Interviewer: The target is a TlpA family protein disulfide reductase from Gammaproteobacteria: MTQISLSPLRHLGVATSLALAIGIPALTQAAEPAPALNLPTENGSVSLSDLKGKVVLLDFWASWCGPCRQSFPWMNDMQAKYSDQGFEVVAVNLDQDKEAATEFLDQIPANFTIAYDTEGATPEAYRVMGMPSAYLIDRDGNIHSQHIGFHNDRKDSYEEDIRGLLSTAQN

The starting design is a 63-residue minibinder: PDEEEFEEKFKEFAKYLDKYGEDSRPEAAFAFSELQGLSYKFFFRLMSKYQFLRKLRKRLRRR

How does it sit?

Designer: Every structure and outcome here is a computed prediction, with no binding measurements behind it. The binder rests its second and third helices mostly on target loops. Binder P26, F44, M47 and Q51 gather around target W64, with F44 also reaching L94. Binder F30 lies along target V128 through M131, and binder E34 touches M129. Binder Y40 packs against target P123 and E124 and hydrogen-bonds to the V128 backbone, while binder K41 forms a salt bridge with target E119.

Interviewer: The first round is K15→A + D23→M + E27→A + S48→D. What happens?

Designer: The modelled interface improves, and this becomes the running best. Binder S48 only grazed target Q96, whereas D48 packs against it and hydrogen-bonds to the backbone of Q96 and D97, despite the like charge of target D95 nearby. In a binder loop, M23 settles against target G66 and P67, and neighbouring E22 gains a salt bridge to target R69. Positions 15 and 27 make no lasting contact. No single mutation can take the credit.

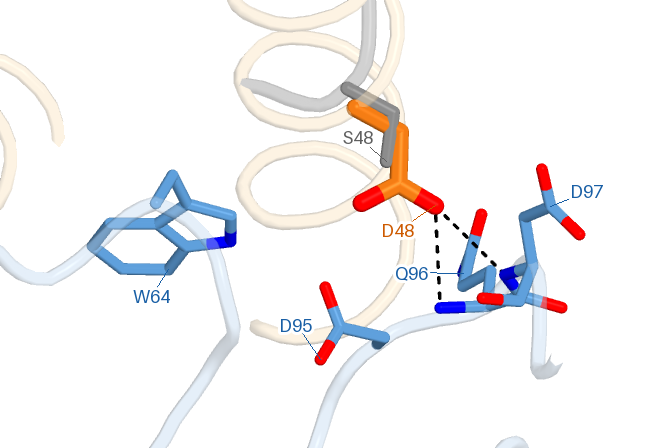
S48→D beside target W64, D95, Q96 and D97, with the old side chain gray, the new one orange and target residues blue. Only one of the repeated predictions is pictured each time, with dashes for its possible hydrogen bonds; only those that persist from model to model count as bonds in the text.

Interviewer: What about Y40→K?

Designer: It scores far below the running best, with no reliable placement on the target. Lysine is flexible and charged, and probably cannot reproduce the ring's packing on target P123, E124 and V128.

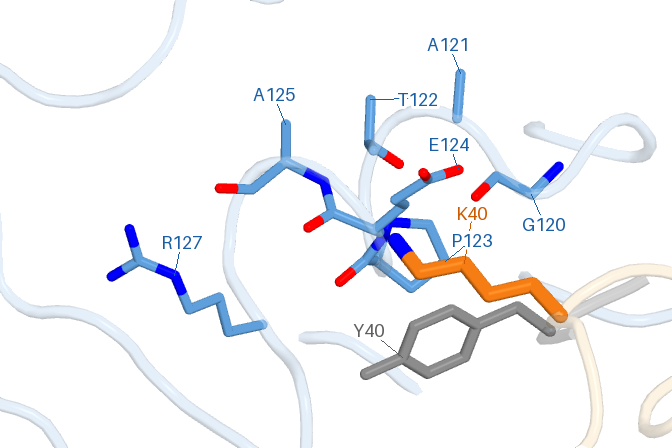
Y40→K laid onto the earlier pose, near target P123, E124 and R127.

Interviewer: And F30→K?

Designer: That is a far poorer predicted binder, again without a dependable pose. The phenylalanine covered the largely nonpolar target stretch from V128 to M131, where burying a charge is likely costly.

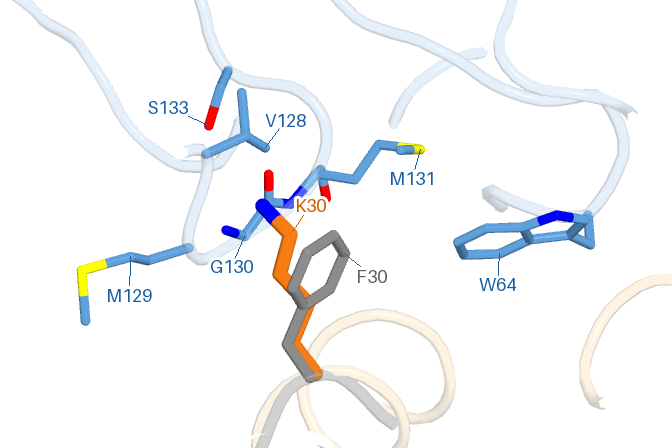
F30→K laid onto the earlier pose, near target W64 and V128 through M131.

Interviewer: How does M23→I + E34→Q + Y40→K + F44→A fare?

Designer: It underperforms badly in silico, and its position is uncertain. Alanine removes the ring that lay against target W64, L94, Q96 and P123. But Y40→K was damaging alone, so the other mutations cannot be judged.

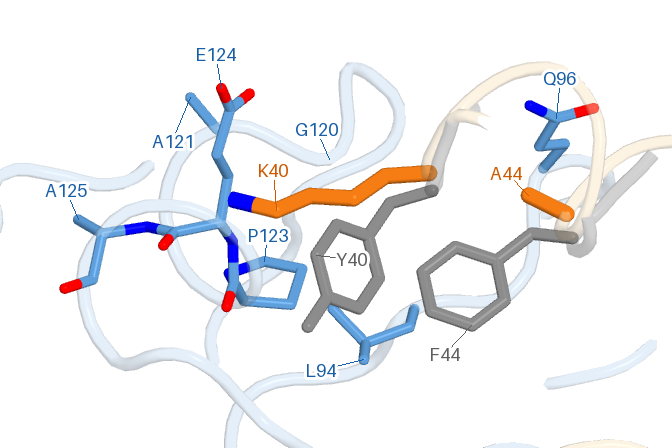
Y40→K + F44→A laid onto the earlier pose, near target L94, Q96, P123 and E124.

Interviewer: What does F52→K do?

Designer: It is predicted to boost binding and is carried forward. On the binder's third helix, F52 had no consistent partner, while lysine forms a salt bridge with target D97. That pairing plausibly outweighs the changes at binder D48, which loses its backbone hydrogen bonds and sits near the negative charge of D97.

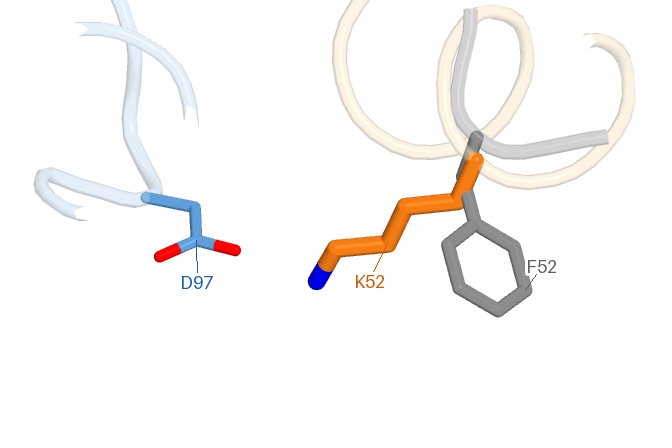
F52→K with target D97.

Interviewer: Next is E22→D + Y40→D.

Designer: The modelled interface deteriorates. The shorter D22 loses the salt bridge to target R69. D40 hydrogen-bonds to the target E124 backbone, but gives up tyrosine's packing and puts one acid beside another. Binder K41 also loses target E119. Either mutation could be responsible.

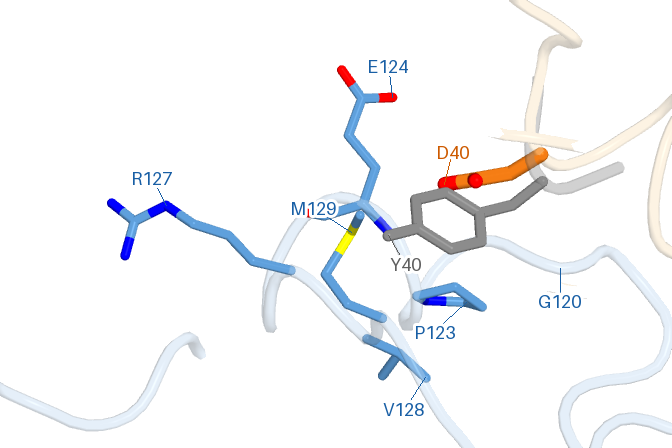
Y40→D near target P123, E124 and V128.

Interviewer: And M47→F?

Designer: It scores far below the running best. Both side chains pack against target W64, and the small shifts elsewhere, including a lost hydrogen bond from binder K41 to target Q96, do not explain so large a drop. Perhaps flexible methionine fits the tryptophan better than a rigid ring does.

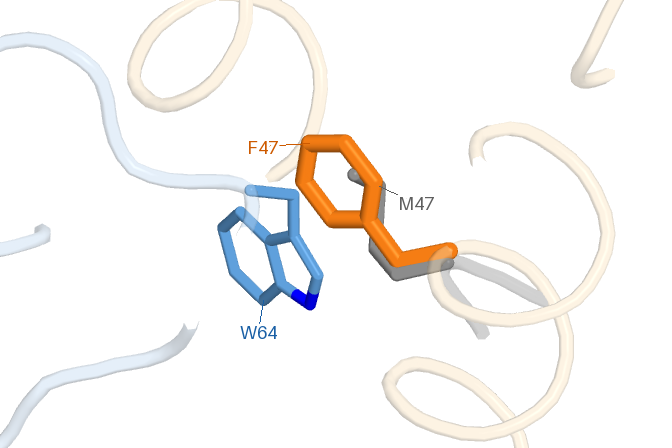
M47→F with target W64.

Interviewer: What comes of E22→R + Y40→R + K41→Q + K55→L?

Designer: A much poorer predicted binder, with no trustworthy pose. Besides replacing the tyrosine, it removes the charges that paired binder E22, K41 and K55 with target R69, E119 and E103, respectively. Those costs cannot be separated.

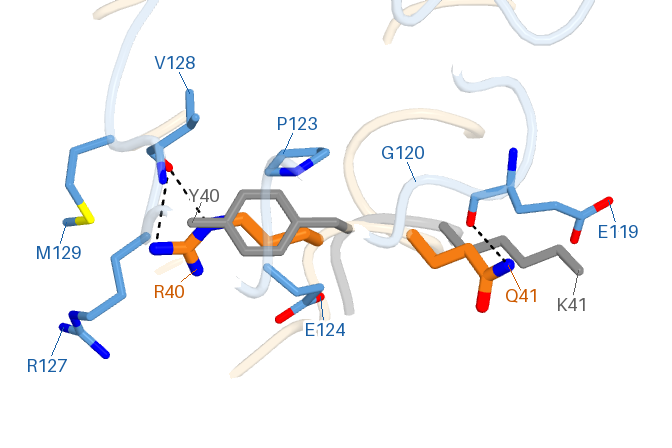
Y40→R + K41→Q near target E119, P123, E124 and V128.

Interviewer: How about M23→Y + Y40→W + D48→Q + K55→R?

Designer: The design underperforms heavily in silico and finds no clear placement. Tryptophan is aromatic, but it is bulkier than tyrosine and lacks its hydroxyl, so it may fit poorly by target P123 and V128. The accompanying mutations leave that uncertain.

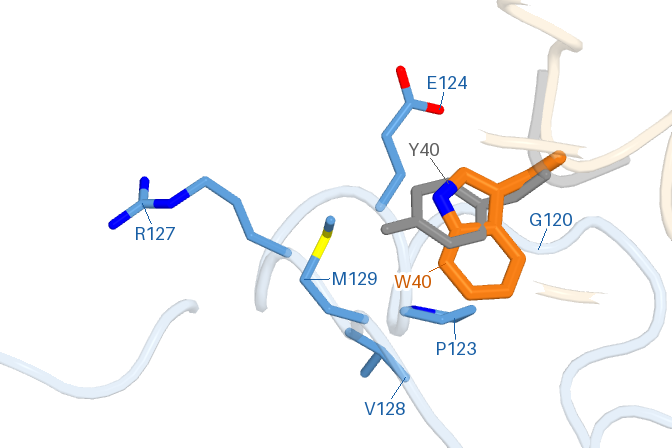
Y40→W near target P123, E124 and V128.

Interviewer: And F30→S alone?

Designer: It is predicted to diminish binding sharply, leaving the pose unresolved. Serine is uncharged, so lysine's charge was probably not the whole problem here. The target surface around M129 and M131 seems to need a large nonpolar partner.

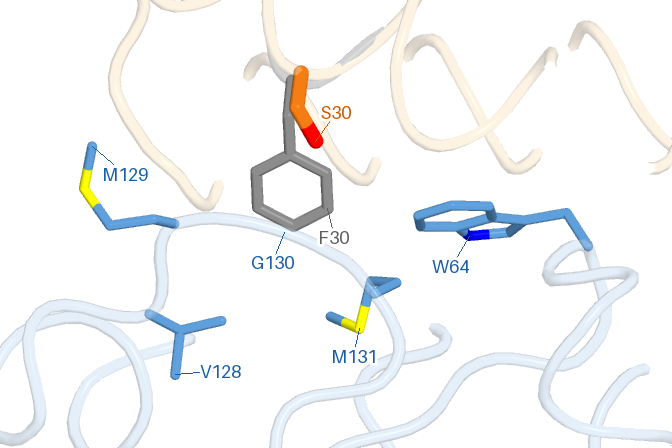
F30→S near target W64 and V128 through M131.

Interviewer: What about E22→K + F44→Y + R45→K + D48→P?

Designer: That scores far below the running best, with no convincing docking. K22 reverses the charge facing target R69, Y44 brings a hydroxyl to the nonpolar patch at target W64, L94 and P123, and proline could distort the binder's third helix. Any of these might contribute.

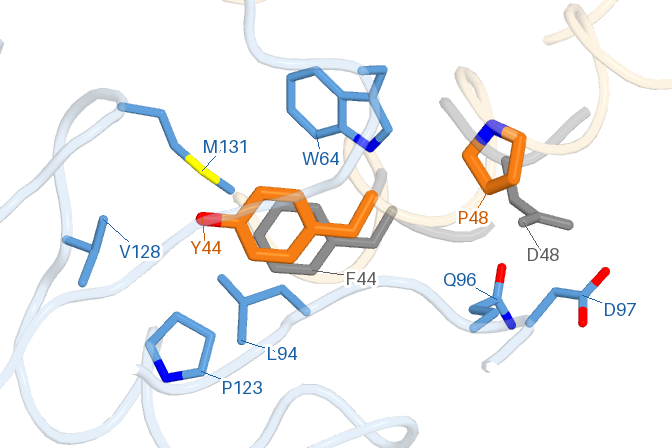
F44→Y + D48→P near target W64, L94, Q96 and D97.

Interviewer: Then M23→L + Y40→R?

Designer: Predicted binding falls steeply, and no firm pose emerges. Leucine is a mild substitute for the methionine against target G66 and P67, so I suspect the arginine, a long, charged chain like the earlier lysine. It is not isolated, though.

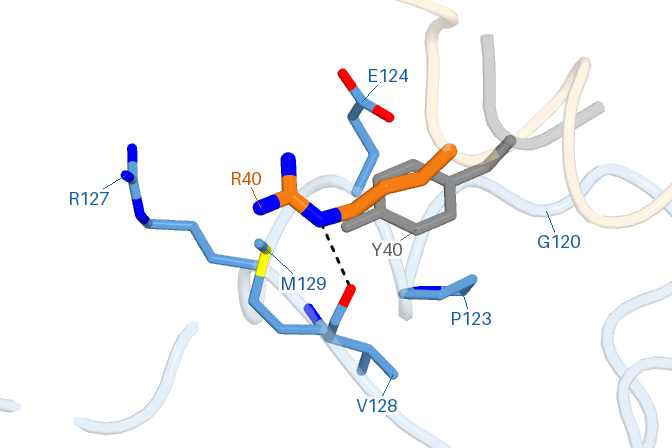
Y40→R near target P123, E124 and R127.

Interviewer: What happens with E34→L + Y40→L?

Designer: It scores about level with the running best, which stays in place. Position 34 skims target M129 before and after. L40 keeps the packing on target P123 and E124 but loses V128, and binder K41 loses target E119. New packing may compensate, with binder M23, F43 and F44 reaching target Q70, W64 and M131, respectively.

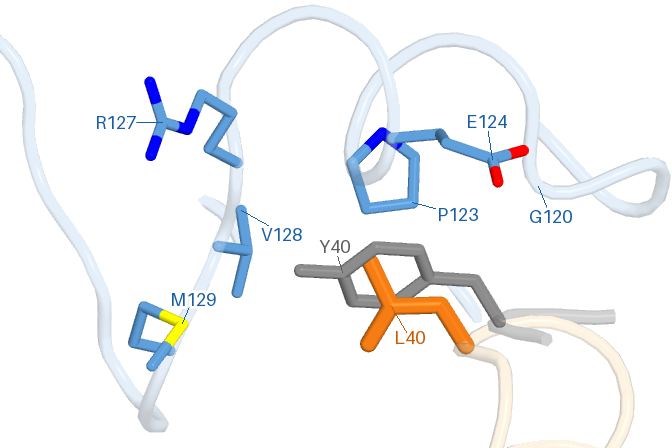
Y40→L near target P123, E124 and V128.

Interviewer: And F30→I + Y40→H?

Designer: This pair underperforms severely in silico, without a credible pose. Branched isoleucine may cover target V128 through M131 less well than a flat ring, and histidine is shorter and more polar than tyrosine. Their effects cannot be told apart.

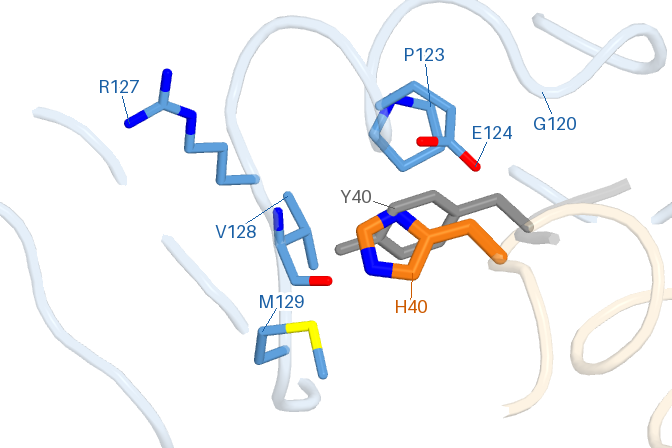
Y40→H near target P123, E124 and V128.

Interviewer: How does M23→E + L35→K + Y40→Q + D48→A do?

Designer: The modelled interface deteriorates greatly. Yet Q40 still packs on target P123 and E124 and hydrogen-bonds to the V128 backbone, so those contacts alone do not secure the result. E23 trades packing on target G66 and P67 for a hydrogen bond to Q70, A48 rests on target Q96, and K35 has no regular partner. Binder K41 loses target E119 and Q96. No one cause stands out.

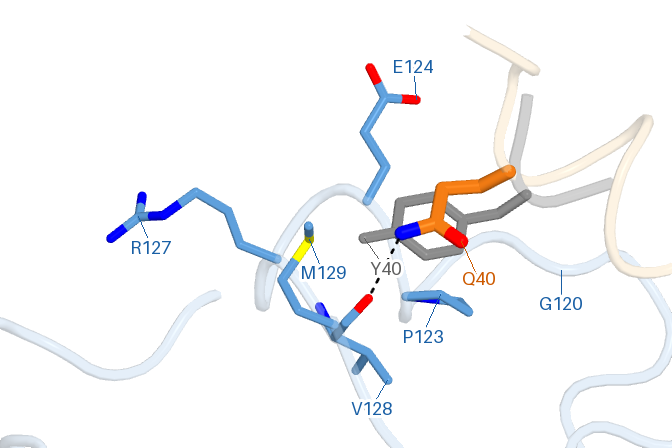
Y40→Q near target P123, E124 and V128.

Interviewer: What about P26→V + E34→R?

Designer: It outperforms the running best in silico and replaces it. Both mutations are in the binder's second helix. V26 keeps target W64 while giving up C65 and P67, and R34 packs against target M129, which glutamate only brushed. Binder D48 gains hydrogen bonds to target W64 and the Q96 and D97 backbone, although binder M23 loses its packing. The binder may be seated better, but neither mutation is isolated.

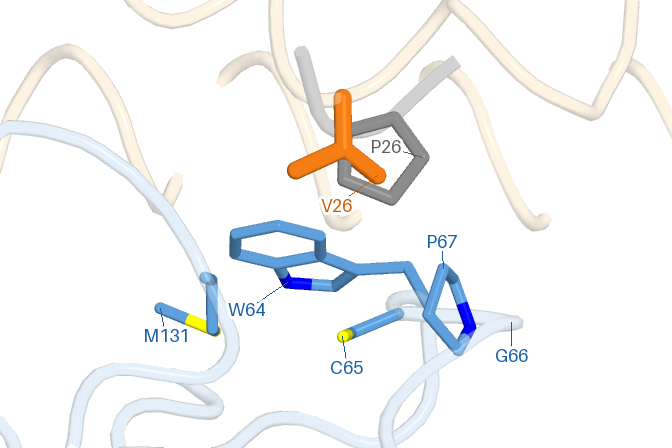
P26→V near target W64, C65 and P67.

Interviewer: And Y40→L + L56→A?

Designer: It is a poorer predicted binder. Position 56 makes no stable contact either way. L40 loses the packing and hydrogen bond at target V128, and binder R34 leaves target M129. Gains at target C65, P67 and R69 apparently fall short.

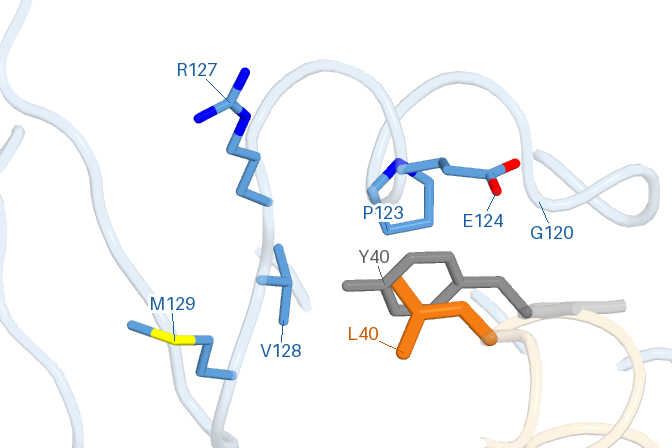
Y40→L beside target P123, E124 and V128.

Interviewer: What does K19→A + Y40→L give?

Designer: It scores below the running best. Position 19, on the binder's first helix, stays clear of the target. L40 again misses target V128, and binder K41 stops packing on target E119, though binder Q51 gains hydrogen bonds to target S63. The leucine is the likelier cause, but it was tolerated earlier alongside E34→L, so context seems to matter.

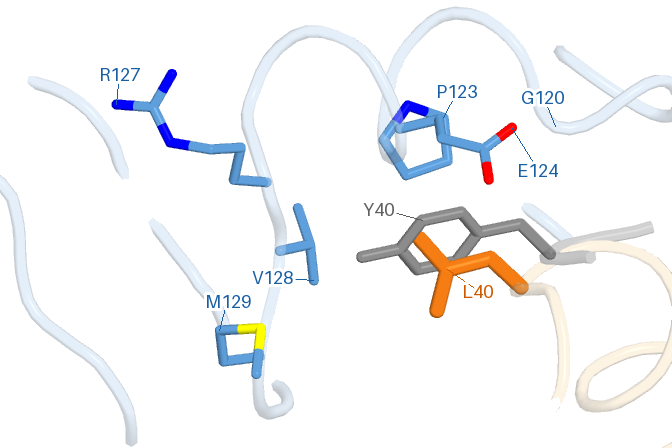
Y40→L with target P123, E124, R127 and V128.

Interviewer: And V26→A + A27→E + Y40→L + D48→S?

Designer: Those are predicted to diminish binding. A26 still touches target W64, and E27 finds no partner. L40 lacks the V128 contacts, S48 gives up aspartate's hydrogen bonds, and binder K52 loses its salt bridge to target D97. Renewed contacts with target G66, P67 and R69 do not appear to make up for that.

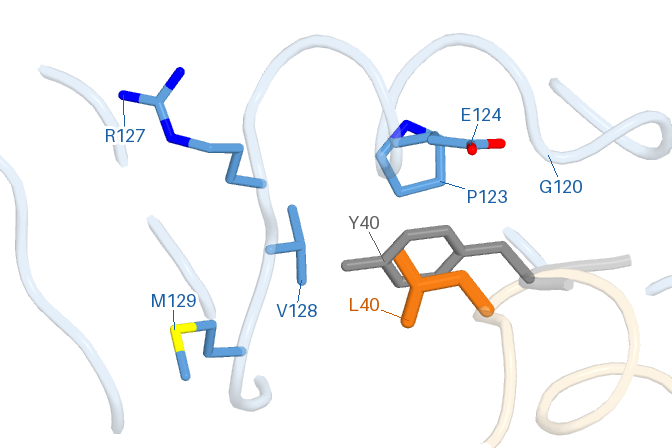
Y40→L near target P123, E124, V128 and M129.

Interviewer: Which design is best overall?

Designer: The one carrying K15→A + D23→M + P26→V + E27→A + E34→R + S48→D + F52→K. It scores far above the start, and its interface is predicted with confidence.

Its sequence is: PDEEEFEEKFKEFAAYLDKYGEMSRVAAAFAFSRLQGLSYKFFFRLMDKYQKLRKLRKRLRRR

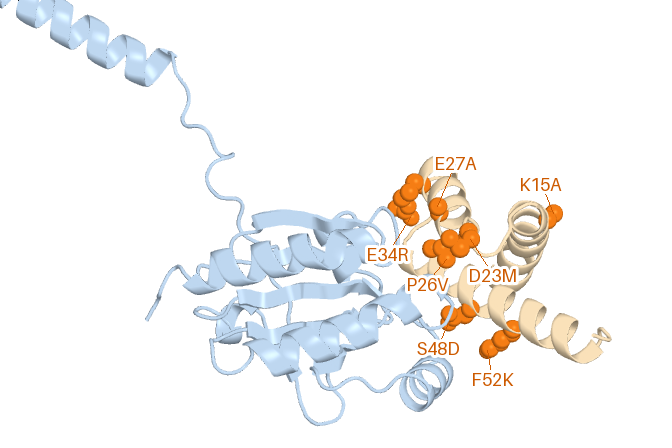
The final complex, with the target pale blue, the binder pale orange and side chains that differ from the start as orange spheres.

Interviewer: So what does this target want from a binder?

Designer: The predictions favor a nonpolar core: binder F30 across target V128 through M131, and binder V26, F44 and flexible M47 around target W64, with Q51 alongside. At binder position 40 they favor tyrosine, which both packs and hydrogen-bonds to the target backbone. Leucine comes closest, but no design replacing the tyrosine scores higher.

Around that core, they favor binder lysines at 41, 52 and 55 facing target E119, D97 and E103, with the clearest evidence for K52. Binder D48, hydrogen-bonding to target W64 and the Q96 and D97 backbone, and binder R34 against target M129 also belong to the best design, though each arrived with other mutations. The predictions argue against a small polar or charged side chain at binder position 30, a charge at 40 and phenylalanine at 47.